A glutamate near the start of a helix marked this site on cytidine deaminase from Pseudomonadota. In the starting antibody Fv, two arginines and a tyrosine converged on it, while other loops met a nearby strand. All structures and binding effects here were computed, not measured in a laboratory.

Target: MPNSAPQTSERSLSEHDLVAAVKEAQKQAYAPYSNFPVGAVIRTASGQIFSGCNVENASYPEGTCAEAGAIANMVMHGGRDIAEIYVIGNGDGLVSPCGGCRQRIREFSNPNTTIHICGPEGVRKVITISELLPYSFGPEHLIPKQAG

Starting Fv: VH: EVQLQQSGPELVQPGASVKISCKTSGYNLKTDFVHWVKQSHGKSLEWIGGIYLSDSDTSYKQSFKDKATLTVDKSSSTAYMELNSLTSEDSAVYYCATVQLLYWGQGTLVTVSA VL: DILLTQSPAILSVSPGERVSFSCRASQSILNRLHWFQQRINGSPRLLIEYATKLLSGIPSRFSGSGSGTDFTLTINSVESEDIADYYCQQSVISPRTFGSGTKLEIK

Backbone model:
Amino acid sequence: MPNSAPQTSERSLSEHDLVAAVKEAQKQAYAPYSNFPVGAVIRTASGQIFSGCNVENASYPEGTCAEAGAIANMVMHGGRDIAEIYVIGNGDGLVSPCGGCRQRIREFSNPNTTIHICGPEGVRKVITISELLPYSFGPEHLIPKQAG
Amino acid sequence: EVQLQQSGPELVQPGASVKISCKTSGYNLKTDFVHWVKQSHGKSLEWIGGIYLSDSDTSYKQSFKDKATLTVDKSSSTAYMELNSLTSEDSAVYYCATVQLLYWGQGTLVTVSA
Amino acid sequence: DILLTQSPAILSVSPGERVSFSCRASQSILNRLHWFQQRINGSPRLLIEYATKLLSGIPSRFSGSGSGTDFTLTINSVESEDIADYYCQQSVISPRTFGSGTKLEIK
């Protein structure tokens, strides 16, 4: 039954729904040291949704970003292809993924994978992973023949 | 099924304030964020800001941060926008909308007499 | 802010004619362009989201096309109920902005 009907935007979660989800993920964050909670939500190529939030640690290098949490959730459930990732942090600016998180996203991305930088009002900027991390190292550099 | 009912037209003097209401009828998680949009006579639409009914978390377009104040009454599912220090440039129709501008209120005409 | 330029400002056509509305963005907005209709004394009505996706309940004579910076709304056979102003709106970068609008008249 799922994915068999005439597929329109009405059947999948809308961007409105994903903004609400990423705001909810942000609320779950464990960020007592920075007071900067971050949420992340992945939509896979097949339409599955996976959330994550940052989890800080008293030993600062042991903290994990929201994007890493969302990816772990995705992989745990068999997802391997990020179509879209929504991220939200505090403030009026653009809270984009940090450098490490860009590489983590890249691992499961194609050139058209989009990052949606959000605030409470919705998406503030949409940018592709290739724009965010040009000339990036990826799986094709270690597995040289990727037949589709 | 989703309906947004706005308060009626306002005729106000320069320097005064006005408070516009937007009551939602089908409260649920999808209609939780209410947008406000300005349309001056003969001009296009301009996003002002928005607010969550559930927790009052707000966002404003920078140019409206000193002009508009958004509030909510959660018990009645009503969003409010207050416009302060009115000038003739504030004369416009003001809309509320929800679900990424899918559902719109009927508009509230604000006229600032010069 | 992203500027959306709509042309022409006024379209005047006979019933049954095909009409096209142009919207050009000052920079790429991917496919994140949405079309609204506003009848006289009415509220805006979303017709098409993401350049090409027709909303439920909108007549099939409406269609959208384009990506990047150039977008088109088309009415295949104009009807009298289509008399309205038409606006494009982008959602790629905050603040969300609307085009200047095109007025459709039926002669």

Antibody residues carry HC (heavy chain) or LC (light chain) and are numbered sequentially along each chain. Residues without a prefix belong to the target.

## Mutant 1: the CDR-H2 aspartates

Judged against the starting design, HC p.Phe33Leu/p.Asp55Asn/p.Asp57Leu with LC p.Glu49Arg had a far looser predicted hold. HC Asp55 had paired with Lys23 and Lys27, and HC Asp57 with Lys23. Removing both negative charges may have been costly, but the mutant gave no reliable pose to inspect.

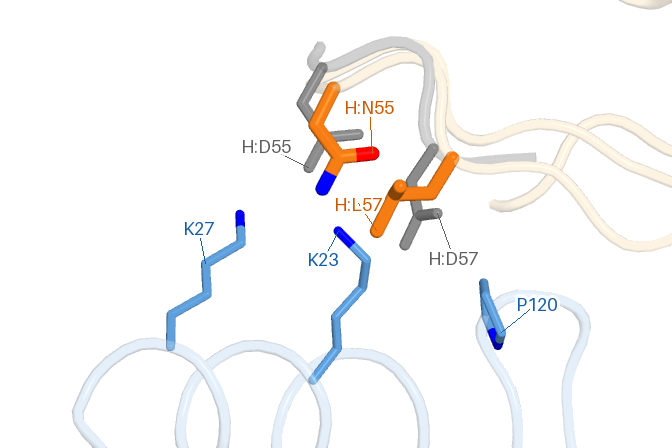
HC p.Asp55Asn/p.Asp57Leu laid onto the earlier pose near Lys23, Lys27 and Pro120, with old side chains gray, new ones orange and target residues blue. These views use one predicted model apiece and draw its polar contacts as dashes; the description keeps to bonds found in a majority of the models.

## Mutant 2: smaller side chains

Our model suggested that HC p.Leu29Pro/p.Phe33Ser with LC p.Leu55Phe/p.Ile93Val left recognition about the same. LC Val93 still rested against Lys125, but HC Ser33 lost the phenylalanine's packing on Pro120 and Glu121. The pose shifted and the salt bridge from LC Arg96 to Glu15 disappeared, so neither contact seemed essential. The starting design stayed.

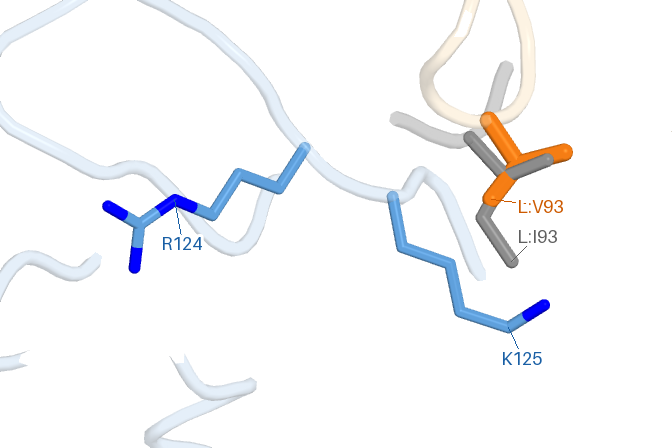
LC p.Ile93Val beside Arg124 and Lys125.

## Mutant 3: a CDR-L1 charge reversal

With LC p.Arg32Glu/p.Lys53Arg/p.Ser91His/p.Val92Ile, the complex was predicted to form far less readily. LC Arg32 had formed a salt bridge with Glu15 and lain against Val126. A glutamate there would face a like charge, a plausible problem, though no dependable pose emerged to confirm it.

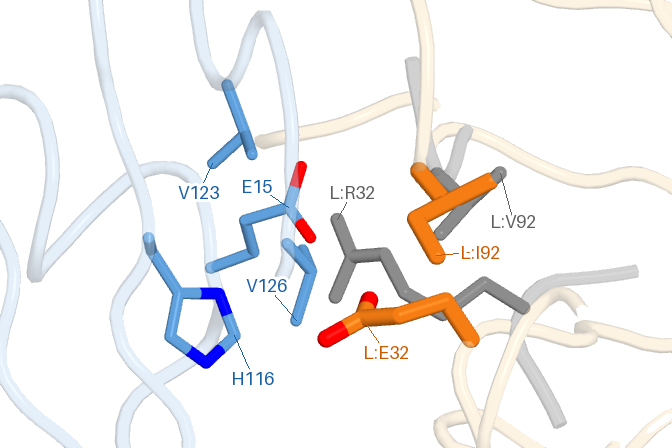
LC p.Arg32Glu/p.Val92Ile with Glu15, His116, Val123 and Val126.

## Mutant 4: two aromatic edits

For HC p.Tyr52Trp with LC p.Ser94Tyr, the predicted call was greatly reduced binding. HC Tyr52 had packed against Lys23 and Pro120, while LC Ser94 had shared a backbone hydrogen bond with Arg124. Both replacements added bulk, but the model could not place the mutant confidently, and neither could be singled out.

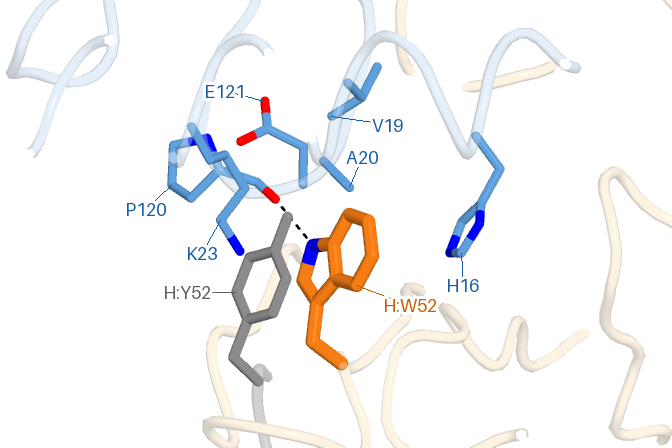
HC p.Tyr52Trp among His16, Val19, Ala20, Lys23, Pro120 and Glu121.

## Mutant 5: the arginine pair

Compared with the starting design, HC p.Phe33Leu with LC p.Arg32Ser/p.Ser56Tyr/p.Arg96Lys had a much weaker predicted grip. Both arginines that paired with Glu15 were replaced, and only the lysine kept a positive charge. Weaker attraction to Glu15 was a reasonable guess, although the pose was too uncertain to tell.

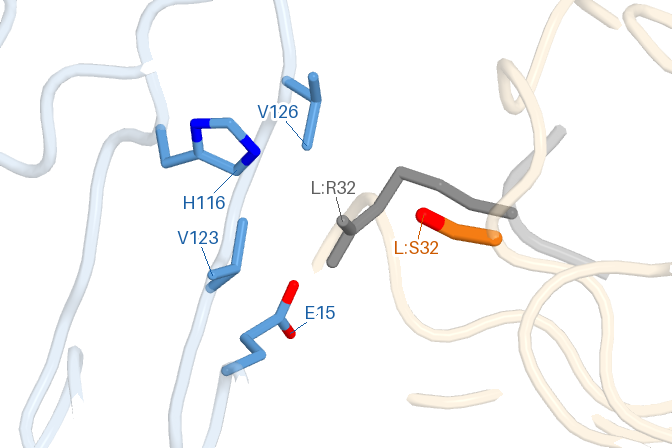
LC p.Arg32Ser laid onto the earlier pose near Glu15, His116, Val123 and Val126.

## Mutant 6: CDR-H2 and both third loops

Our model suggested that HC p.Tyr52Trp/p.Val99Asn/p.Gln100Glu with LC p.Ile93Glu enhanced recognition, making this the best design so far. In a shifted pose, HC Trp52 lay against His16 and Val19. HC Glu100 hydrogen-bonded to the backbone of Glu15 and His16, where glutamine had only packed; exposed amides at a helix's start suit a carboxylate. LC Glu93 added a salt bridge to Lys125, while HC Asn99 made no stable contact. The four edits shared the credit, though tryptophan was evidently acceptable in this company.

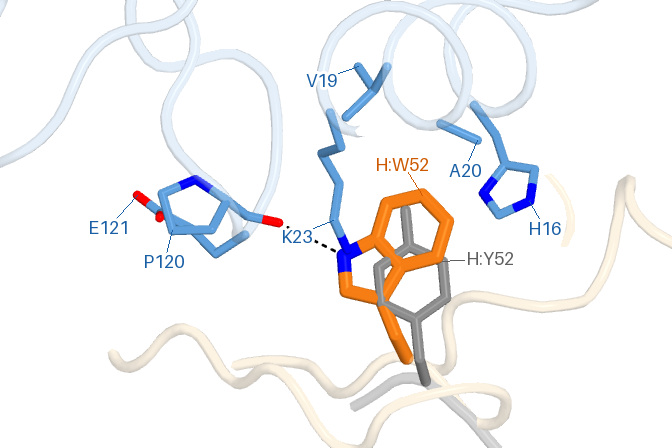
HC p.Tyr52Trp near His16, Val19, Lys23 and Pro120, with the old binder laid onto the new pose.

## Mutant 7: alanine, lysine and leucine

With HC p.Asp57Ala/p.Thr58Lys and LC p.Ser94Leu, the complex was expected to form about as readily, so mutant 6 stayed. HC Ala57 kept touching Pro120 but lost the salt bridge to Lys23, and HC Glu100 lost its bond to Glu15. LC Leu94 kept the backbone bond to Arg124 and added packing, perhaps offsetting those losses.

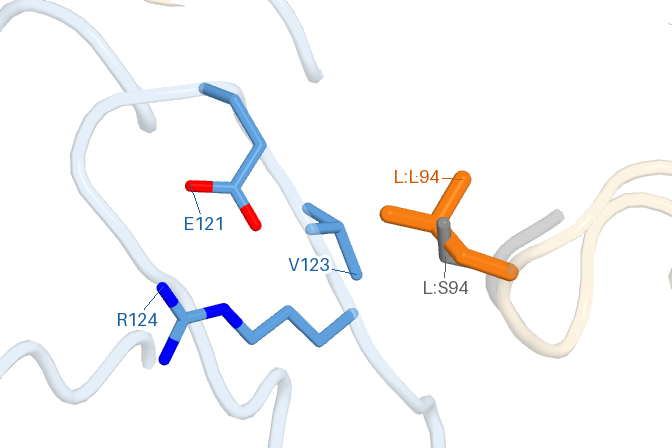
LC p.Ser94Leu beside Glu121, Val123 and Arg124.

## Mutant 8: around the helix tip

The predicted call on HC p.Leu29Val/p.Phe33Ala/p.Glu100Thr with LC p.Arg32Lys was sharply reduced binding. As the pose moved, the short, neutral HC Thr100 only grazed the helix, without the glutamate's hydrogen bonds. LC Lys32 kept its charge yet made no salt bridge with Glu15, suggesting that arginine's reach and shape mattered.

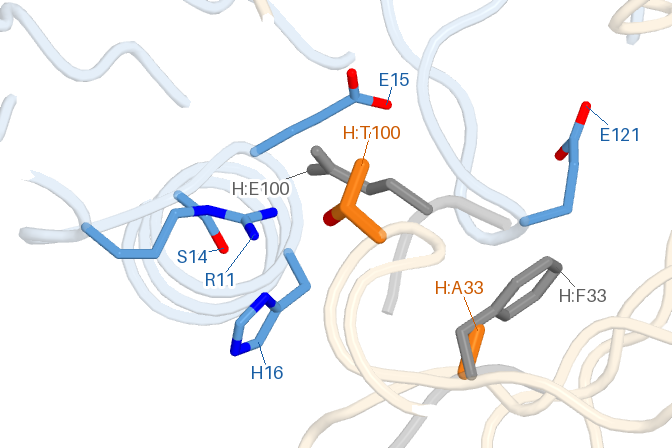
HC p.Phe33Ala/p.Glu100Thr with Ser14, Glu15, His16 and Glu121.

## Mutant 9: along CDR-L3

Judged against the best design so far, LC p.Val92Ile/p.Glu93Thr/p.Ser94Arg had a far looser modelled hold. LC Ile92 preserved the contacts with Val126, but LC Thr93 gave up the Lys125 salt bridge. In the shifted pose, LC Arg94 lost the backbone bond to Arg124 and put a positive charge beside it, probably a poor match.

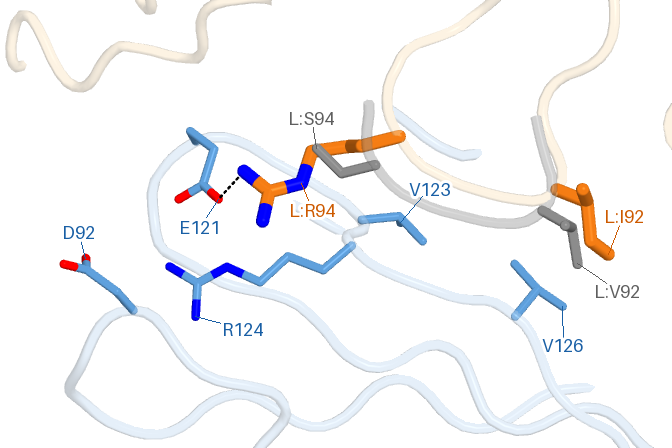
LC p.Val92Ile/p.Ser94Arg along Val123, Arg124 and Val126.

## Mutant 10: two aspartates and an asparagine

Our model indicated that HC p.Ser59Asp with LC p.Ser94Asn/p.Arg96Asp improved recognition, and this became the best design so far. LC Asn94 kept the backbone bond to Arg124 and packed against it, while HC Glu100 gained a hydrogen bond to His16. HC Asp59 rested on Glu121, as serine had, and LC Asp96 abandoned the Glu15 salt bridge. That bridge was evidently dispensable, but the contacts only partly explained the gain.

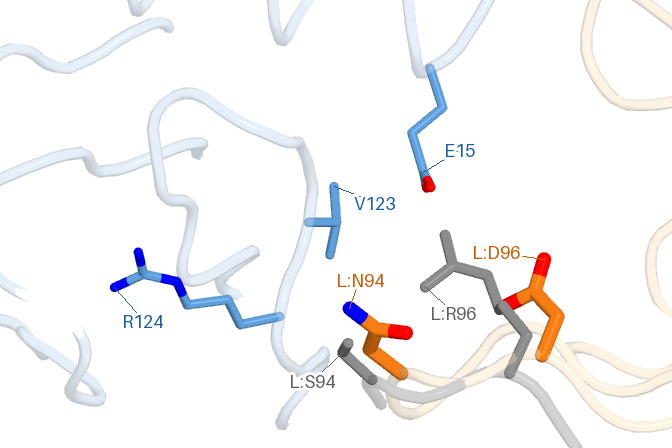
LC p.Ser94Asn/p.Arg96Asp with Glu15, Val123 and Arg124.

## Mutant 11: acid length and added bulk

With HC p.Lys30Ile/p.Asp59Trp/p.Glu100Asp and LC p.Val92Ile, the complex was predicted to form less readily. HC Trp59 gained a hydrogen bond to Glu121, and LC Ile92 held its contacts. HC Asp100, one carbon shorter than glutamate, lost the bonds to His16 and merely brushed the helix, the likeliest cause of the decline.

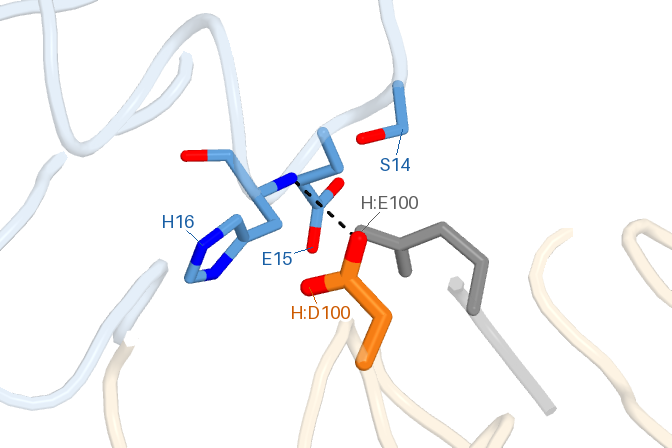
HC p.Glu100Asp beside Ser14, Glu15 and His16.

## Mutant 12: uncharged replacements

For HC p.Asp55Thr with LC p.Leu30Phe/p.Arg32Ile, the predicted call was much weaker binding, with no trustworthy pose. LC Leu30 had rested on Thr128, while HC Asp55 and LC Arg32 had paired with Lys23 and Glu15. Neither salt bridge could survive these neutral replacements, which plausibly explained the drop.

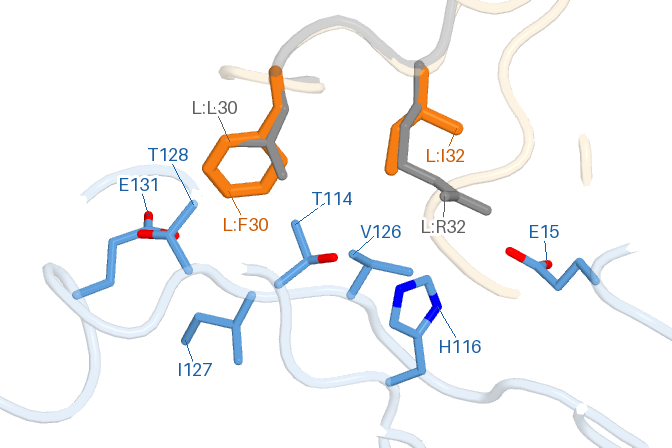
LC p.Leu30Phe/p.Arg32Ile laid onto the earlier pose near Glu15, Val126 and Thr128.

## Mutant 13: one tyrosine in, another out

Against the best design so far, HC p.Phe33Tyr with LC p.Tyr50Val/p.Glu93Ile had a looser predicted hold. HC Tyr33 stayed against His16 and added a hydrogen bond to the Glu121 backbone. However, LC Val50 lost a glancing contact with Glu15, and LC Ile93 could pack against Lys125 but not pair with its charge, probably the greater cost.

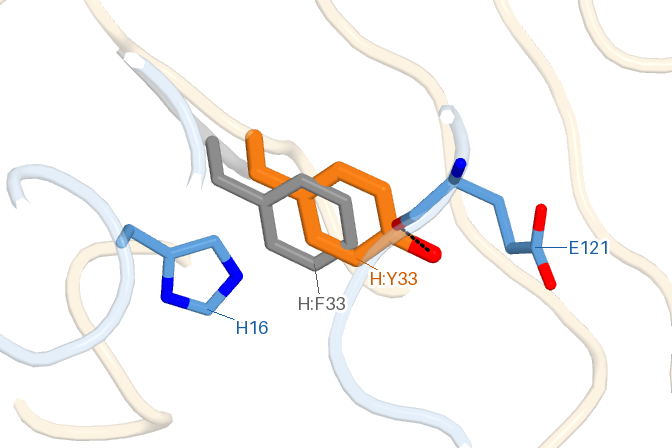
HC p.Phe33Tyr with His16 and Glu121.

## Mutant 14: two hydroxyls

Our model suggested that HC p.Phe33Tyr with LC p.Val92Thr enhanced recognition, and both edits were kept. HC Tyr33 packed against His16, and LC Thr92 retained valine's backbone bond and packing with Val126. Unchanged contacts left the gain unexplained, but it pointed to the light-chain edits as mutant 13's problem.

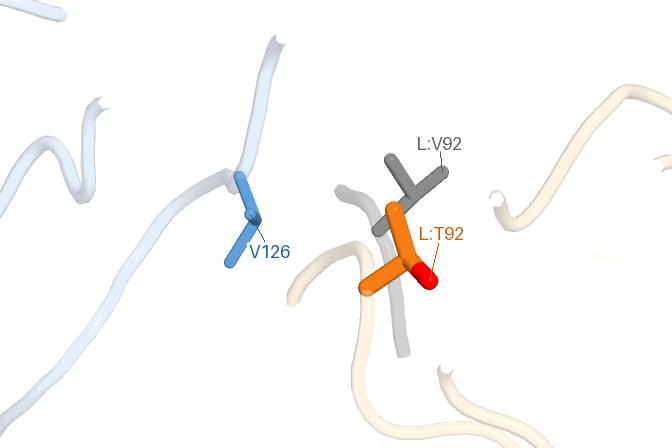
LC p.Val92Thr beside Val126.

## What the predictions favored

Mutant 14, which also carried the edits of mutants 6 and 10, was the best overall. Its predicted binding was far better than the start's, with moderate confidence in the interface.

Final Fv: VH: EVQLQQSGPELVQPGASVKISCKTSGYNLKTDYVHWVKQSHGKSLEWIGGIWLSDSDTDYKQSFKDKATLTVDKSSSTAYMELNSLTSEDSAVYYCATNELLYWGQGTLVTVSA VL: DILLTQSPAILSVSPGERVSFSCRASQSILNRLHWFQQRINGSPRLLIEYATKLLSGIPSRFSGSGSGTDFTLTINSVESEDIADYYCQQSTENPDTFGSGTKLEIK

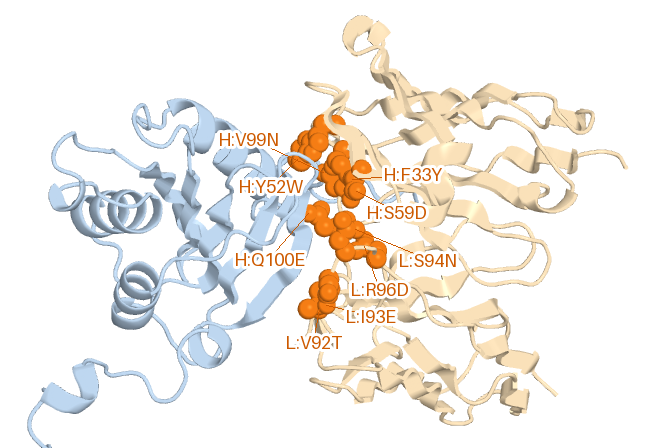
The final complex, with the target pale blue, the binder pale orange and side chains that differ from the start as orange spheres.

Edits always came in groups, so these preferences are inferences. At the helix, the predictions favored LC Arg32 pairing with Glu15 and HC Glu100 reaching the backbone of Glu15 and His16. Aromatic HC Tyr33 and HC Trp52 covered His16, with the tryptophan extending to Lys23. HC Asp55 and HC Asp57 met that lysine's charge, though the latter seemed expendable.

Along the strand, they favored backbone bonds from LC Thr92 to Val126 and from LC Asn94 to Arg124, with acidic LC Glu93 facing Lys125 and LC Leu30 packing nearby. They argued against replacing LC Arg32 or HC Asp55, shortening HC Glu100, removing LC Glu93's charge, or placing isoleucine at LC 92 or tyrosine or arginine at LC 94.